User: The target is a bacterial CYTH domain-containing protein: MAIEIERRFLVKPDAWHQLVSQQKLKGKRYVQGYLCMGEKAVIRVRIADTQAWITIKGKTSHATRTEFEYPIPVADAQQMLRLLTANTLIQKTRYHLATDEDGYWEVDVFHDENEGLIIAERELMLPGQFLILPEWIDREITEDPRFYNMNLALHPFKNWSHELKS

The starting minibinder is: QTPAEKMEKFLKHFREVLKEAEKEAEESGSGSSSIYLSKNGIVFVNLDALKILEKILEKRLERYEEEEQ

Predicted complex (target, then binder):
């Protein structure tokens, strides 16, 4: 398997919504929450339409990642997520948009506590691969940890100062 | 691997995380939900949710074991 290289971008909301309407794009609704997050382990539950998973991410020594992901019934995931406060849940609609260059954009439109935020991700085959950025792309945020889902669960976008949102 | 075997492996790792979370909650004096500072940042633990999740996973394992017999 090749190394996964992803670049992440802010998206212009008006341009994206217009594109969705014009091309009749269909999104998949995601709800996820973190039951444990820290330096030693993260436990996440995620529902995407009719499927759900529980994921444990932990650290081992230098050599390996530890990630254990297990599919669970949606009803179980819903029960688990009801234990969390609403302001720690990530709710978003994810779209896949194919490109002419044999790739795709994964675009997340956030809801509720992160309303107003739209993030696009593009998986690359090579480091430094040139990207033709669609006009609905705003700016790159690949190296900005504030926009990670885990950070958004703790510090929802609605609570950011106006200056930080730019 | 059968569904039961996969769930048993997952549950083992989950219990390791739960044990550490319980230890940290006792040491910090926190209740069942806590936010505290560790050497590498802020940690959030919802201990009540983790305990309920353990019961849900155990119940699911029992069902898989019954189905596989």
């Amino acid at each position: 398997m090749a190394i996964e290289i992803e670049r992440r971008f802010l998206v212009k909301p008006d341009a994206w919504h217009q594109l969705v309407s014009q091309q009749k794009l269909k999104g998949k609704r995601y709800v996820q929450g973190y039951l444990c997050m820290g330096e030693k382990a993260v436990i996440r539950v995620r529902i995407a339409d009719t499927q759900a998973w529980i994921t444990i991410k932990g650290k081992t020594s230098h050599a390996t990642r530890t990630e254990f992901e297990y599919p669970i019934p949606v009803a179980d995931a819903q029960q688990m997520l009801r234990l969390l406060t609403a302001n720690t849940l990530i709710q978003k609609t994810r779209y896949h948009l194919a490109t002419d260059e044999d790739g795709y954009w994964e675009v997340d439109v956030f809801h509720d506590e992160n309303e107003g935020l739209i993030i696009a991700e593009r998986e690359l085959m090579l480091p430094g691969q040139f990207l033709i950025l669609p006009e609905w792309i705003d700016r790159e945020i690949t190296e900005d940890p504030r926009f990670y889902n885990m950070n958004l669960a703790l510090h929802p976008f609605k609570n950011w100062s106006h200056e930080l949102k730019s | 691997q059968t569904p039961a075997e996969k769930m048993e492996k997952f549950l083992k790792h989950f219990r390791e995380v739960l044990k550490e979370a319980e230890k940290e909650a006792e040491e910090s004096g926190s209740g069942s939900s806590s936010i505290y500072l560790s050497k590498n940042g802020i940690v959030f633990v919802n201990l009540d949710a983790l305990k309920i999740l353990e019961k849900i996973l155990e119940k699911r394992l029992e069902r898989y074991e019954e189905e596989e017999q």

Advisor: All structures and binding changes here are computed predictions, not laboratory measurements.

User: What happens with aspartate in place of the binder's Glu20 and phenylalanine in place of its Val45?

Advisor: Glu20 forms a salt bridge with target Lys40, while Val45 grazes target Leu35 and Cys36. Computed binding goes up sharply, and this candidate becomes the template, the design on which substitutions are made. Asp20 only brushes Lys40 and Phe45 stays in marginal contact, though binder Leu57 gains target Met80. These contacts do not explain the gain, and neither substitution can be credited alone.

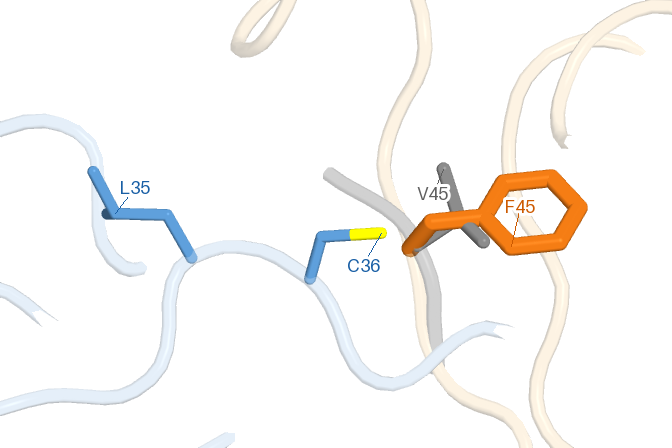
Phenylalanine in place of binder Val45 beside target Leu35 and Cys36, with the old side chain gray, the new one orange and target residues blue. Only one of the repeated predictions is pictured each time, with dashes for its possible hydrogen bonds; the text goes by what most predictions agree on, which may be fewer bonds.

User: And glutamate in place of binder Lys6?

Advisor: Lys6, in the first helix, rests against target Tyr70. Computed binding goes up, so the template takes this substitution. Glu6 touches the same tyrosine, so the benefit may lie in its negative charge, which generally suits the beginning of a helix.

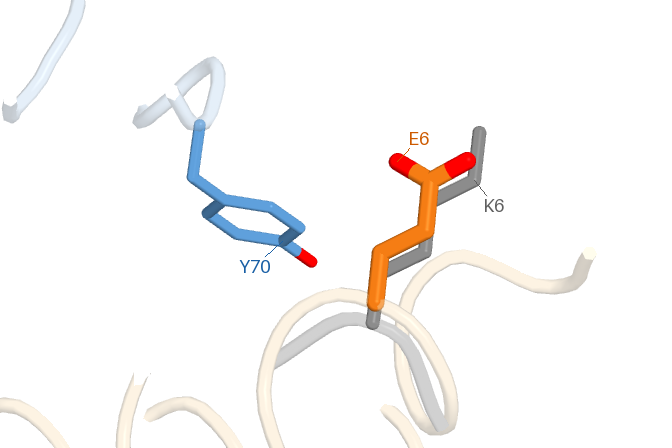
Glutamate in place of binder Lys6, with target Tyr70.

User: What about lysine in place of Glu24 and tryptophan in place of Tyr36?

Advisor: Both binder residues meet target Glu39, Glu24 by packing and Tyr36 through a hydrogen bond. Computed binding goes down steeply, and the template stays. Lys24 makes a salt bridge with Glu39, but Trp36 hardly reaches it, and binder Ser38 loses its hydrogen bond there too. The new charge pair may not repay those losses.

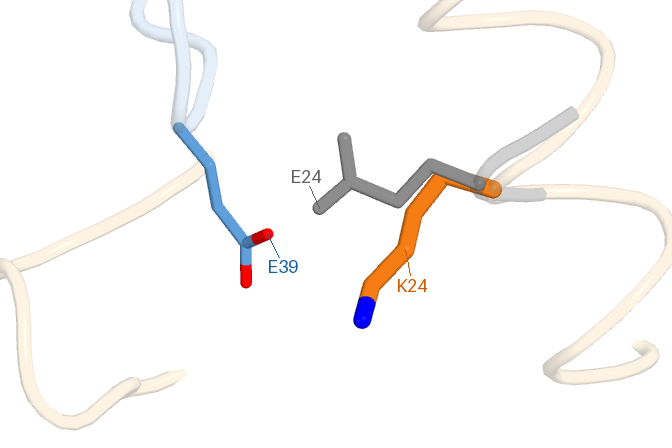
Lysine in place of binder Glu24, with target Glu39.

User: Suppose the binder has isoleucine in place of both Val43 and Leu50, and methionine in place of Leu53?

Advisor: Val43 touches target Gly38 and Glu39, Leu50 meets target Cys36, and Leu53 nestles among target Leu35, Ile54, Met80 and Leu84. This candidate is dropped, as computed binding goes far down. Ile43 bonds to the backbone of target Met37, Ile50 moves to Leu35, and Met53 trades Ile54 for target Leu83. All remain hydrophobic, which suggests that shape matters here.

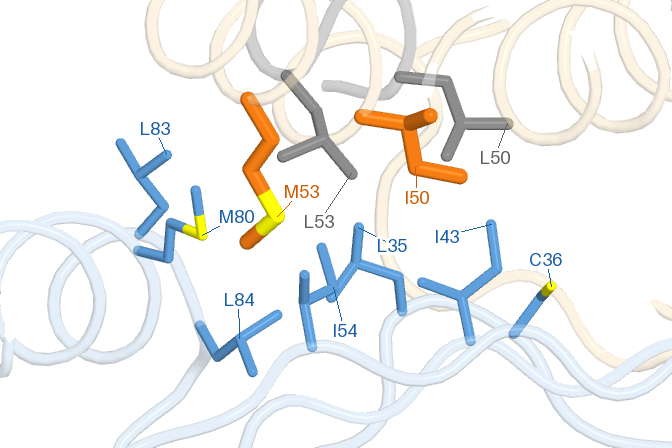
Methionine in place of binder Leu53 and isoleucine in place of Leu50, near target Leu35, Cys36, Ile54 and Met80.

User: How about lysine in place of Glu6, glycine in place of Phe45 and asparagine in place of Ala49?

Advisor: These binder residues respectively touch target Tyr70, Cys36 and, faintly, Leu84. Computed binding goes down heavily, leaving the template unchanged. Lys6 keeps Tyr70 and Asn49 reaches Leu84, but Gly45 makes little contact. Undoing the helpful glutamate, loosening a strand with glycine and setting a polar group against leucine could each contribute.

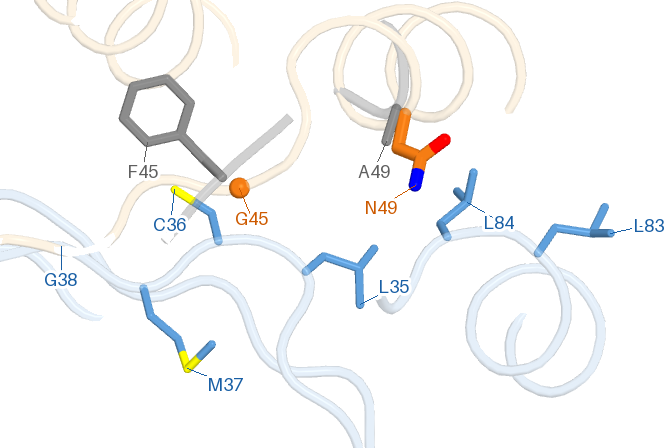
Glycine in place of binder Phe45 and asparagine in place of Ala49, near target Cys36 and Leu84.

User: What follows from arginine in place of Val17, tyrosine in place of Phe44 and isoleucine in place of Tyr64?

Advisor: Binder Val17 lies against target Ile43 and Ile56, and Tyr64 against target Tyr70. Binder Phe44 pairs backbones with target Met37 and also contacts target Ala86 and Leu154. Computed binding goes down greatly, and the template stands. No reliable arrangement emerges, possibly because a charge and a hydroxyl now face hydrophobic surfaces.

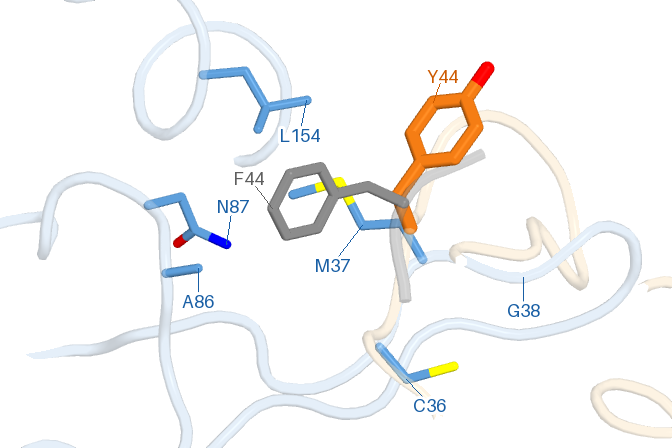
Tyrosine in place of binder Phe44, overlaid on the template's pose near target Met37, Ala86 and Leu154.

User: And leucine in place of both Ile42 and Ala49, with phenylalanine in place of Tyr64?

Advisor: Binder Ile42 touches target Leu154 and hydrogen-bonds through its backbone to target Lys59. Ala49 skims target Leu84, and Tyr64 meets target Tyr70. The template is kept, because computed binding goes down a long way. Leu42 and Phe64 preserve their contacts, while Leu49 reaches target Leu83. Binder Leu53 loses target Ile54, so added bulk may nudge the second helix out of position.

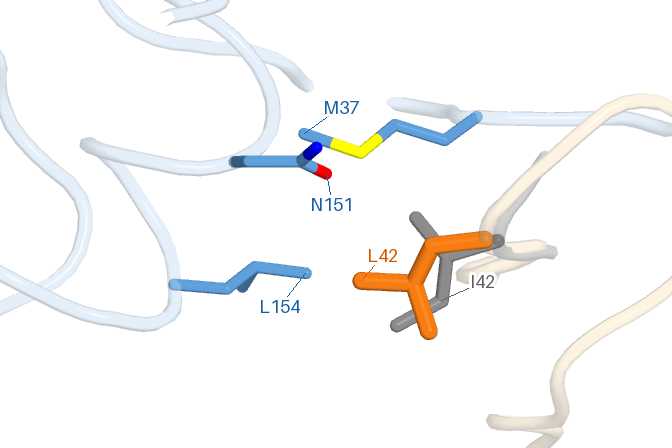
Leucine in place of binder Ile42, with target Met37, Asn151 and Leu154.

User: What if the binder has glycine in place of Ala49, valine in place of Ile56 and glutamate in place of Tyr64?

Advisor: Ala49 and Ile56 lightly touch the target helix bearing Leu84, and Tyr64 leans on target Tyr70. Computed binding goes down sharply, so the template remains. The binder cannot be placed with confidence. Glycine and valine may weaken its second helix, while glutamate removes an aromatic contact.

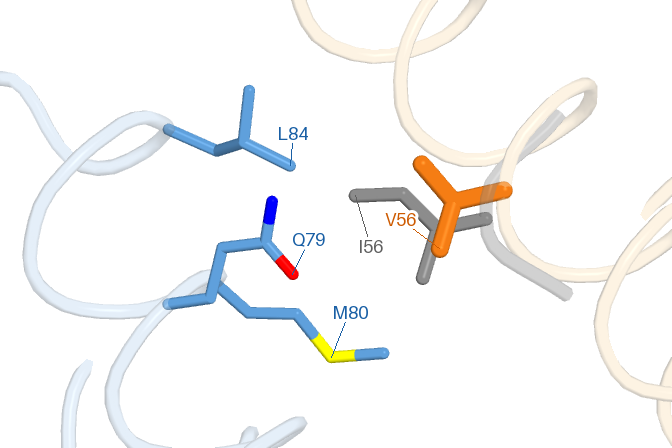
Valine in place of binder Ile56, overlaid on the template's pose near target Gln79, Met80 and Leu84.

User: How does it fare with leucine in place of Phe10, aspartate in place of Asn40 and glutamine in place of Arg60?

Advisor: Binder Phe10 sits among target Ile54, Ile56, Phe68 and Tyr70. Asn40 touches target Thr60, and Arg60 meets target Pro73 and forms a salt bridge with target Asp76. Computed binding goes far down, and nothing is carried forward. The pose is uncertain, but losing a well-enclosed ring and a charge pair is a plausible cause.

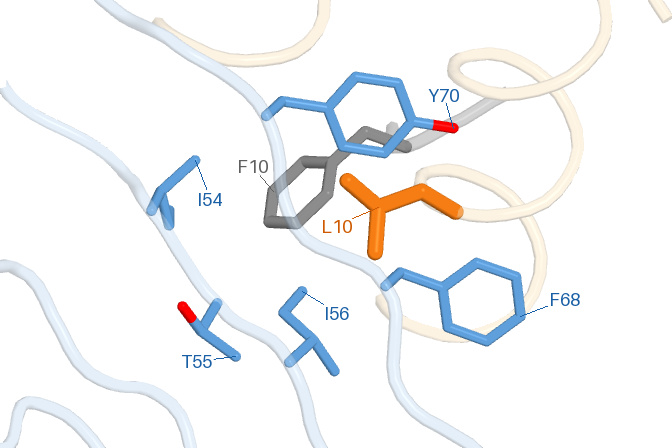
Leucine in place of binder Phe10, with target Ile54, Ile56, Phe68 and Tyr70.

User: What about histidine in place of binder Met7, isoleucine in place of Phe14 and tyrosine in place of Ile56?

Advisor: Met7 contacts target Tyr70, Phe14 contacts target Ile43, and Ile56 grazes target Gln79, Met80 and Leu84. Computed binding goes down severely, and the template holds. There is no dependable complex to inspect, though reshaping the hydrophobic faces of both helices may spoil their fit.

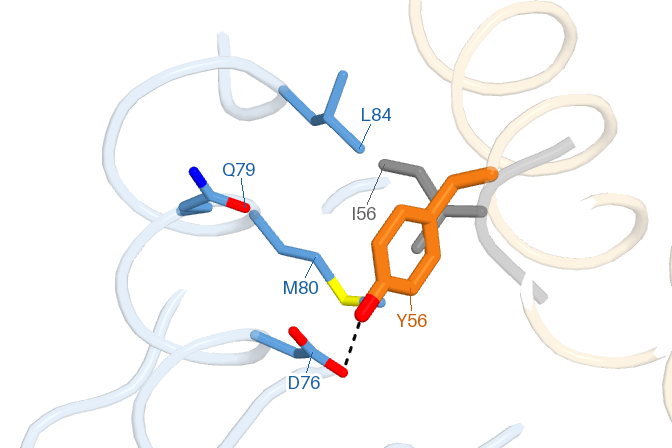
Tyrosine in place of binder Ile56, with target Asp76, Gln79, Met80 and Leu84.

User: And valine in place of Glu6, with isoleucine in place of both His13 and Asp20?

Advisor: In the template, Glu6 touches target Tyr70, His13 touches target Phe68, and Asp20 now has a salt bridge with target Lys40. Computed binding goes down steeply, ruling out this candidate. The binder shifts: Val6 brushes Phe68, Ile13 meets target Thr60, and Ile20 has no stable partner. The polar residues may help hold the first helix in register.

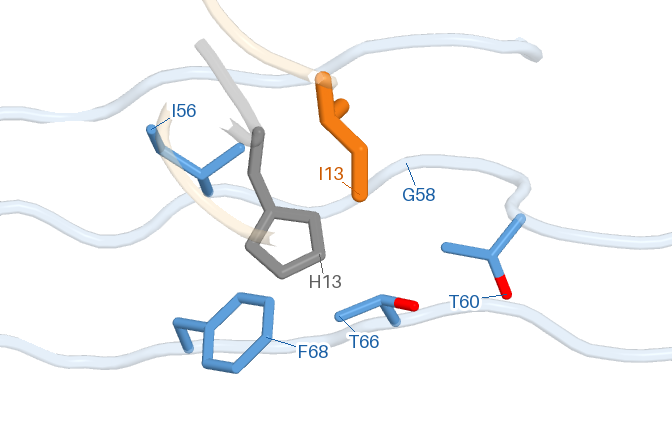
Isoleucine in place of binder His13, near target Thr60 and Phe68.

User: What of valine in place of both Glu6 and Ile52, plus tyrosine in place of Phe45?

Advisor: Binder Glu6 rests on target Tyr70, Ile52 on target Leu84 and Phe45 on target Cys36. Computed binding goes down, so the template is retained. Val6 keeps Tyr70, Val52 switches to target Leu83, and Tyr45 scarcely meets Cys36. Looser packing or the missing glutamate could be responsible.

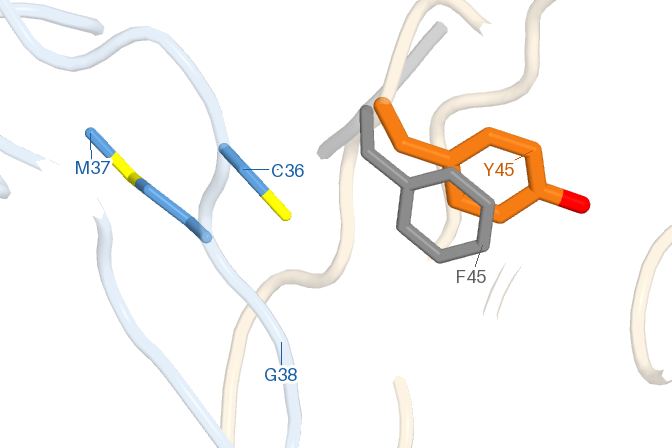
Tyrosine in place of binder Phe45, with target Cys36, Met37 and Gly38.

User: What does lysine in place of Leu50 do?

Advisor: Leu50, in the binder's second helix, lies against target Cys36. With this substitution alone, computed binding goes down greatly, and the template keeps leucine. No trustworthy pose is predicted, probably because burying a charge at this hydrophobic spot is costly.

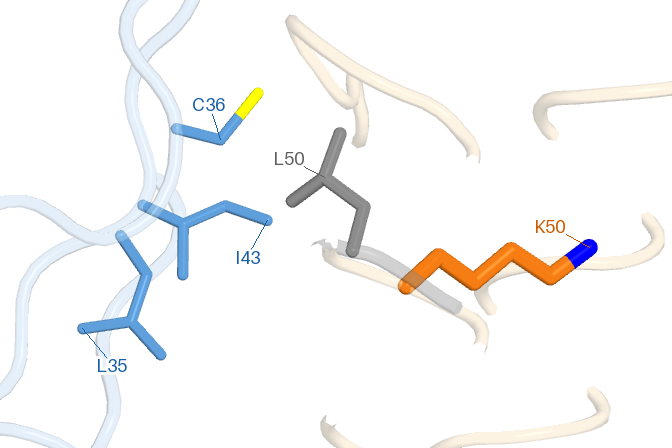
Lysine in place of binder Leu50, with target Leu35, Cys36 and Ile43.

User: And histidine in place of Ala4, with methionine in place of Phe14?

Advisor: Binder Ala4 has no consistent target partner, while Phe14 presses on target Ile43. Computed binding goes far down, and the template is unchanged. His4 also lacks a partner, Met14 only skims target Ile43 and Ile56, and binder Val17 loses the latter. Removing the ring seems the likelier cause, though it is not isolated.

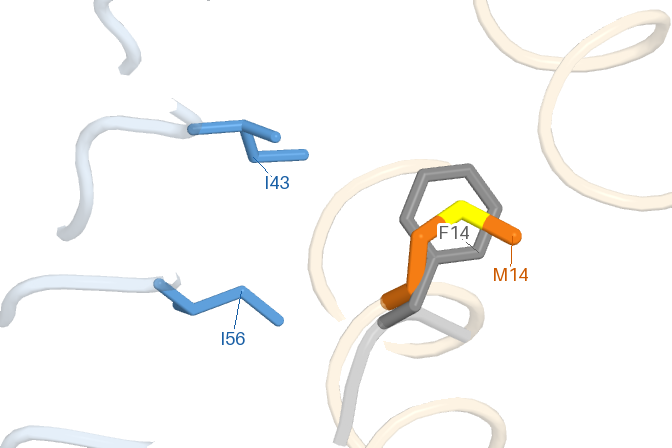
Methionine in place of binder Phe14, with target Ile43 and Ile56.

User: How about tyrosine in place of binder Phe14, glycine in place of Ser38 and methionine in place of Ile56?

Advisor: Phe14 touches target Ile43, Ser38 hydrogen-bonds to target Glu39, and Ile56 hardly reaches target Gln79, Met80 and Leu84. Computed binding goes up, making this candidate the template. Tyr14 keeps Ile43, and Met56 settles against Gln79 and Met80. Gly38 loses the hydrogen bond, but the backbone of binder Lys39 gains one to Glu39. Methionine's reach and a more flexible loop may both help, though their effects cannot be separated.

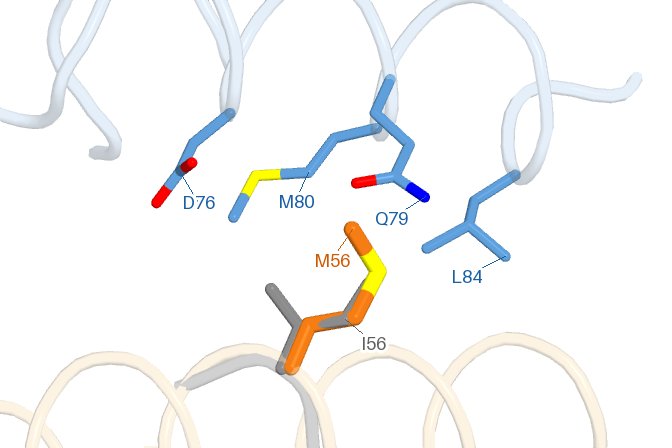
Methionine in place of binder Ile56, with target Asp76, Gln79, Met80 and Leu84.

User: What happens with valine in place of Ile42, leucine in place of Phe44 and phenylalanine in place of Leu53?

Advisor: Binder Ile42 meets target Lys59 and Leu154, Phe44 meets target Met37, Ala86 and Leu154, and Leu53 fills the pocket between target Leu35, Ile54, Met80 and Leu84. Computed binding goes down sharply, and the template stays. The binder's placement is unresolved. Smaller strand residues may leave gaps while the new ring crowds the pocket.

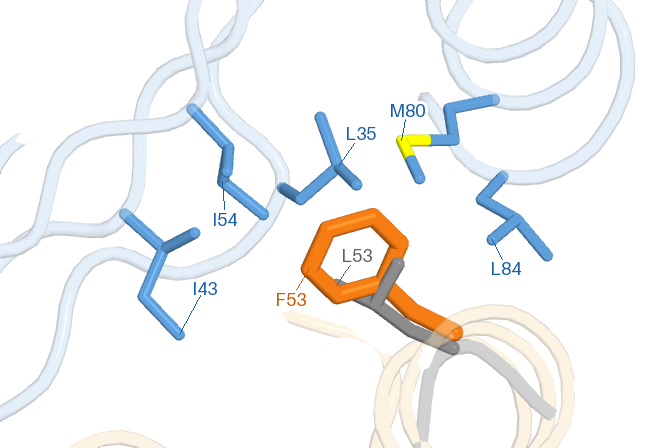
Phenylalanine in place of binder Leu53, overlaid on the template's pose near target Leu35, Ile54, Met80 and Leu84.

User: Which design is best overall?

Advisor: The current template, with Glu6, Tyr14, Asp20, Gly38, Phe45 and Met56, has a confidently predicted interface and computed binding far above the start: QTPAEEMEKFLKHYREVLKDAEKEAEESGSGSSSIYLGKNGIVFFNLDALKILEKMLEKRLERYEEEEQ

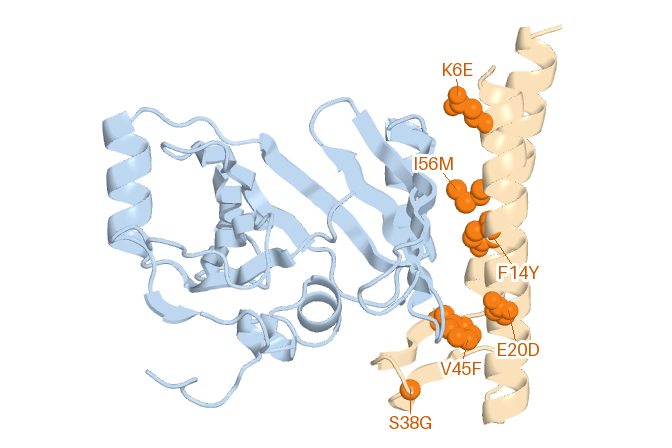
The final complex, with the target pale blue, the binder pale orange and side chains that differ from the start as orange spheres.

User: What does this target want from a binder?

Advisor: The predictions favor a closely fitted hydrophobic face. On the binder's first helix, that means aromatic Phe10 among target Ile54, Ile56, Phe68 and Tyr70, with a ring at position 14 and compact Val17 against target Ile43. Glutamate is preferred to lysine at binder position 6. On the strand, aromatic Phe44 pairs backbones with target Met37, Ile42 covers target Leu154, and Phe45 covers target Cys36.

On the second helix, they favor leucines at 50 and 53, flexible Met56 against target Met80, Arg60 opposite target Asp76, and Tyr64 against target Tyr70.

The clearest thing to avoid is lysine at binder position 50. The predictions also disfavor removing the interface rings, reshaping Leu53 and making the first helix's polar contacts hydrophobic, though those lessons come from combined substitutions and are less certain for any one position.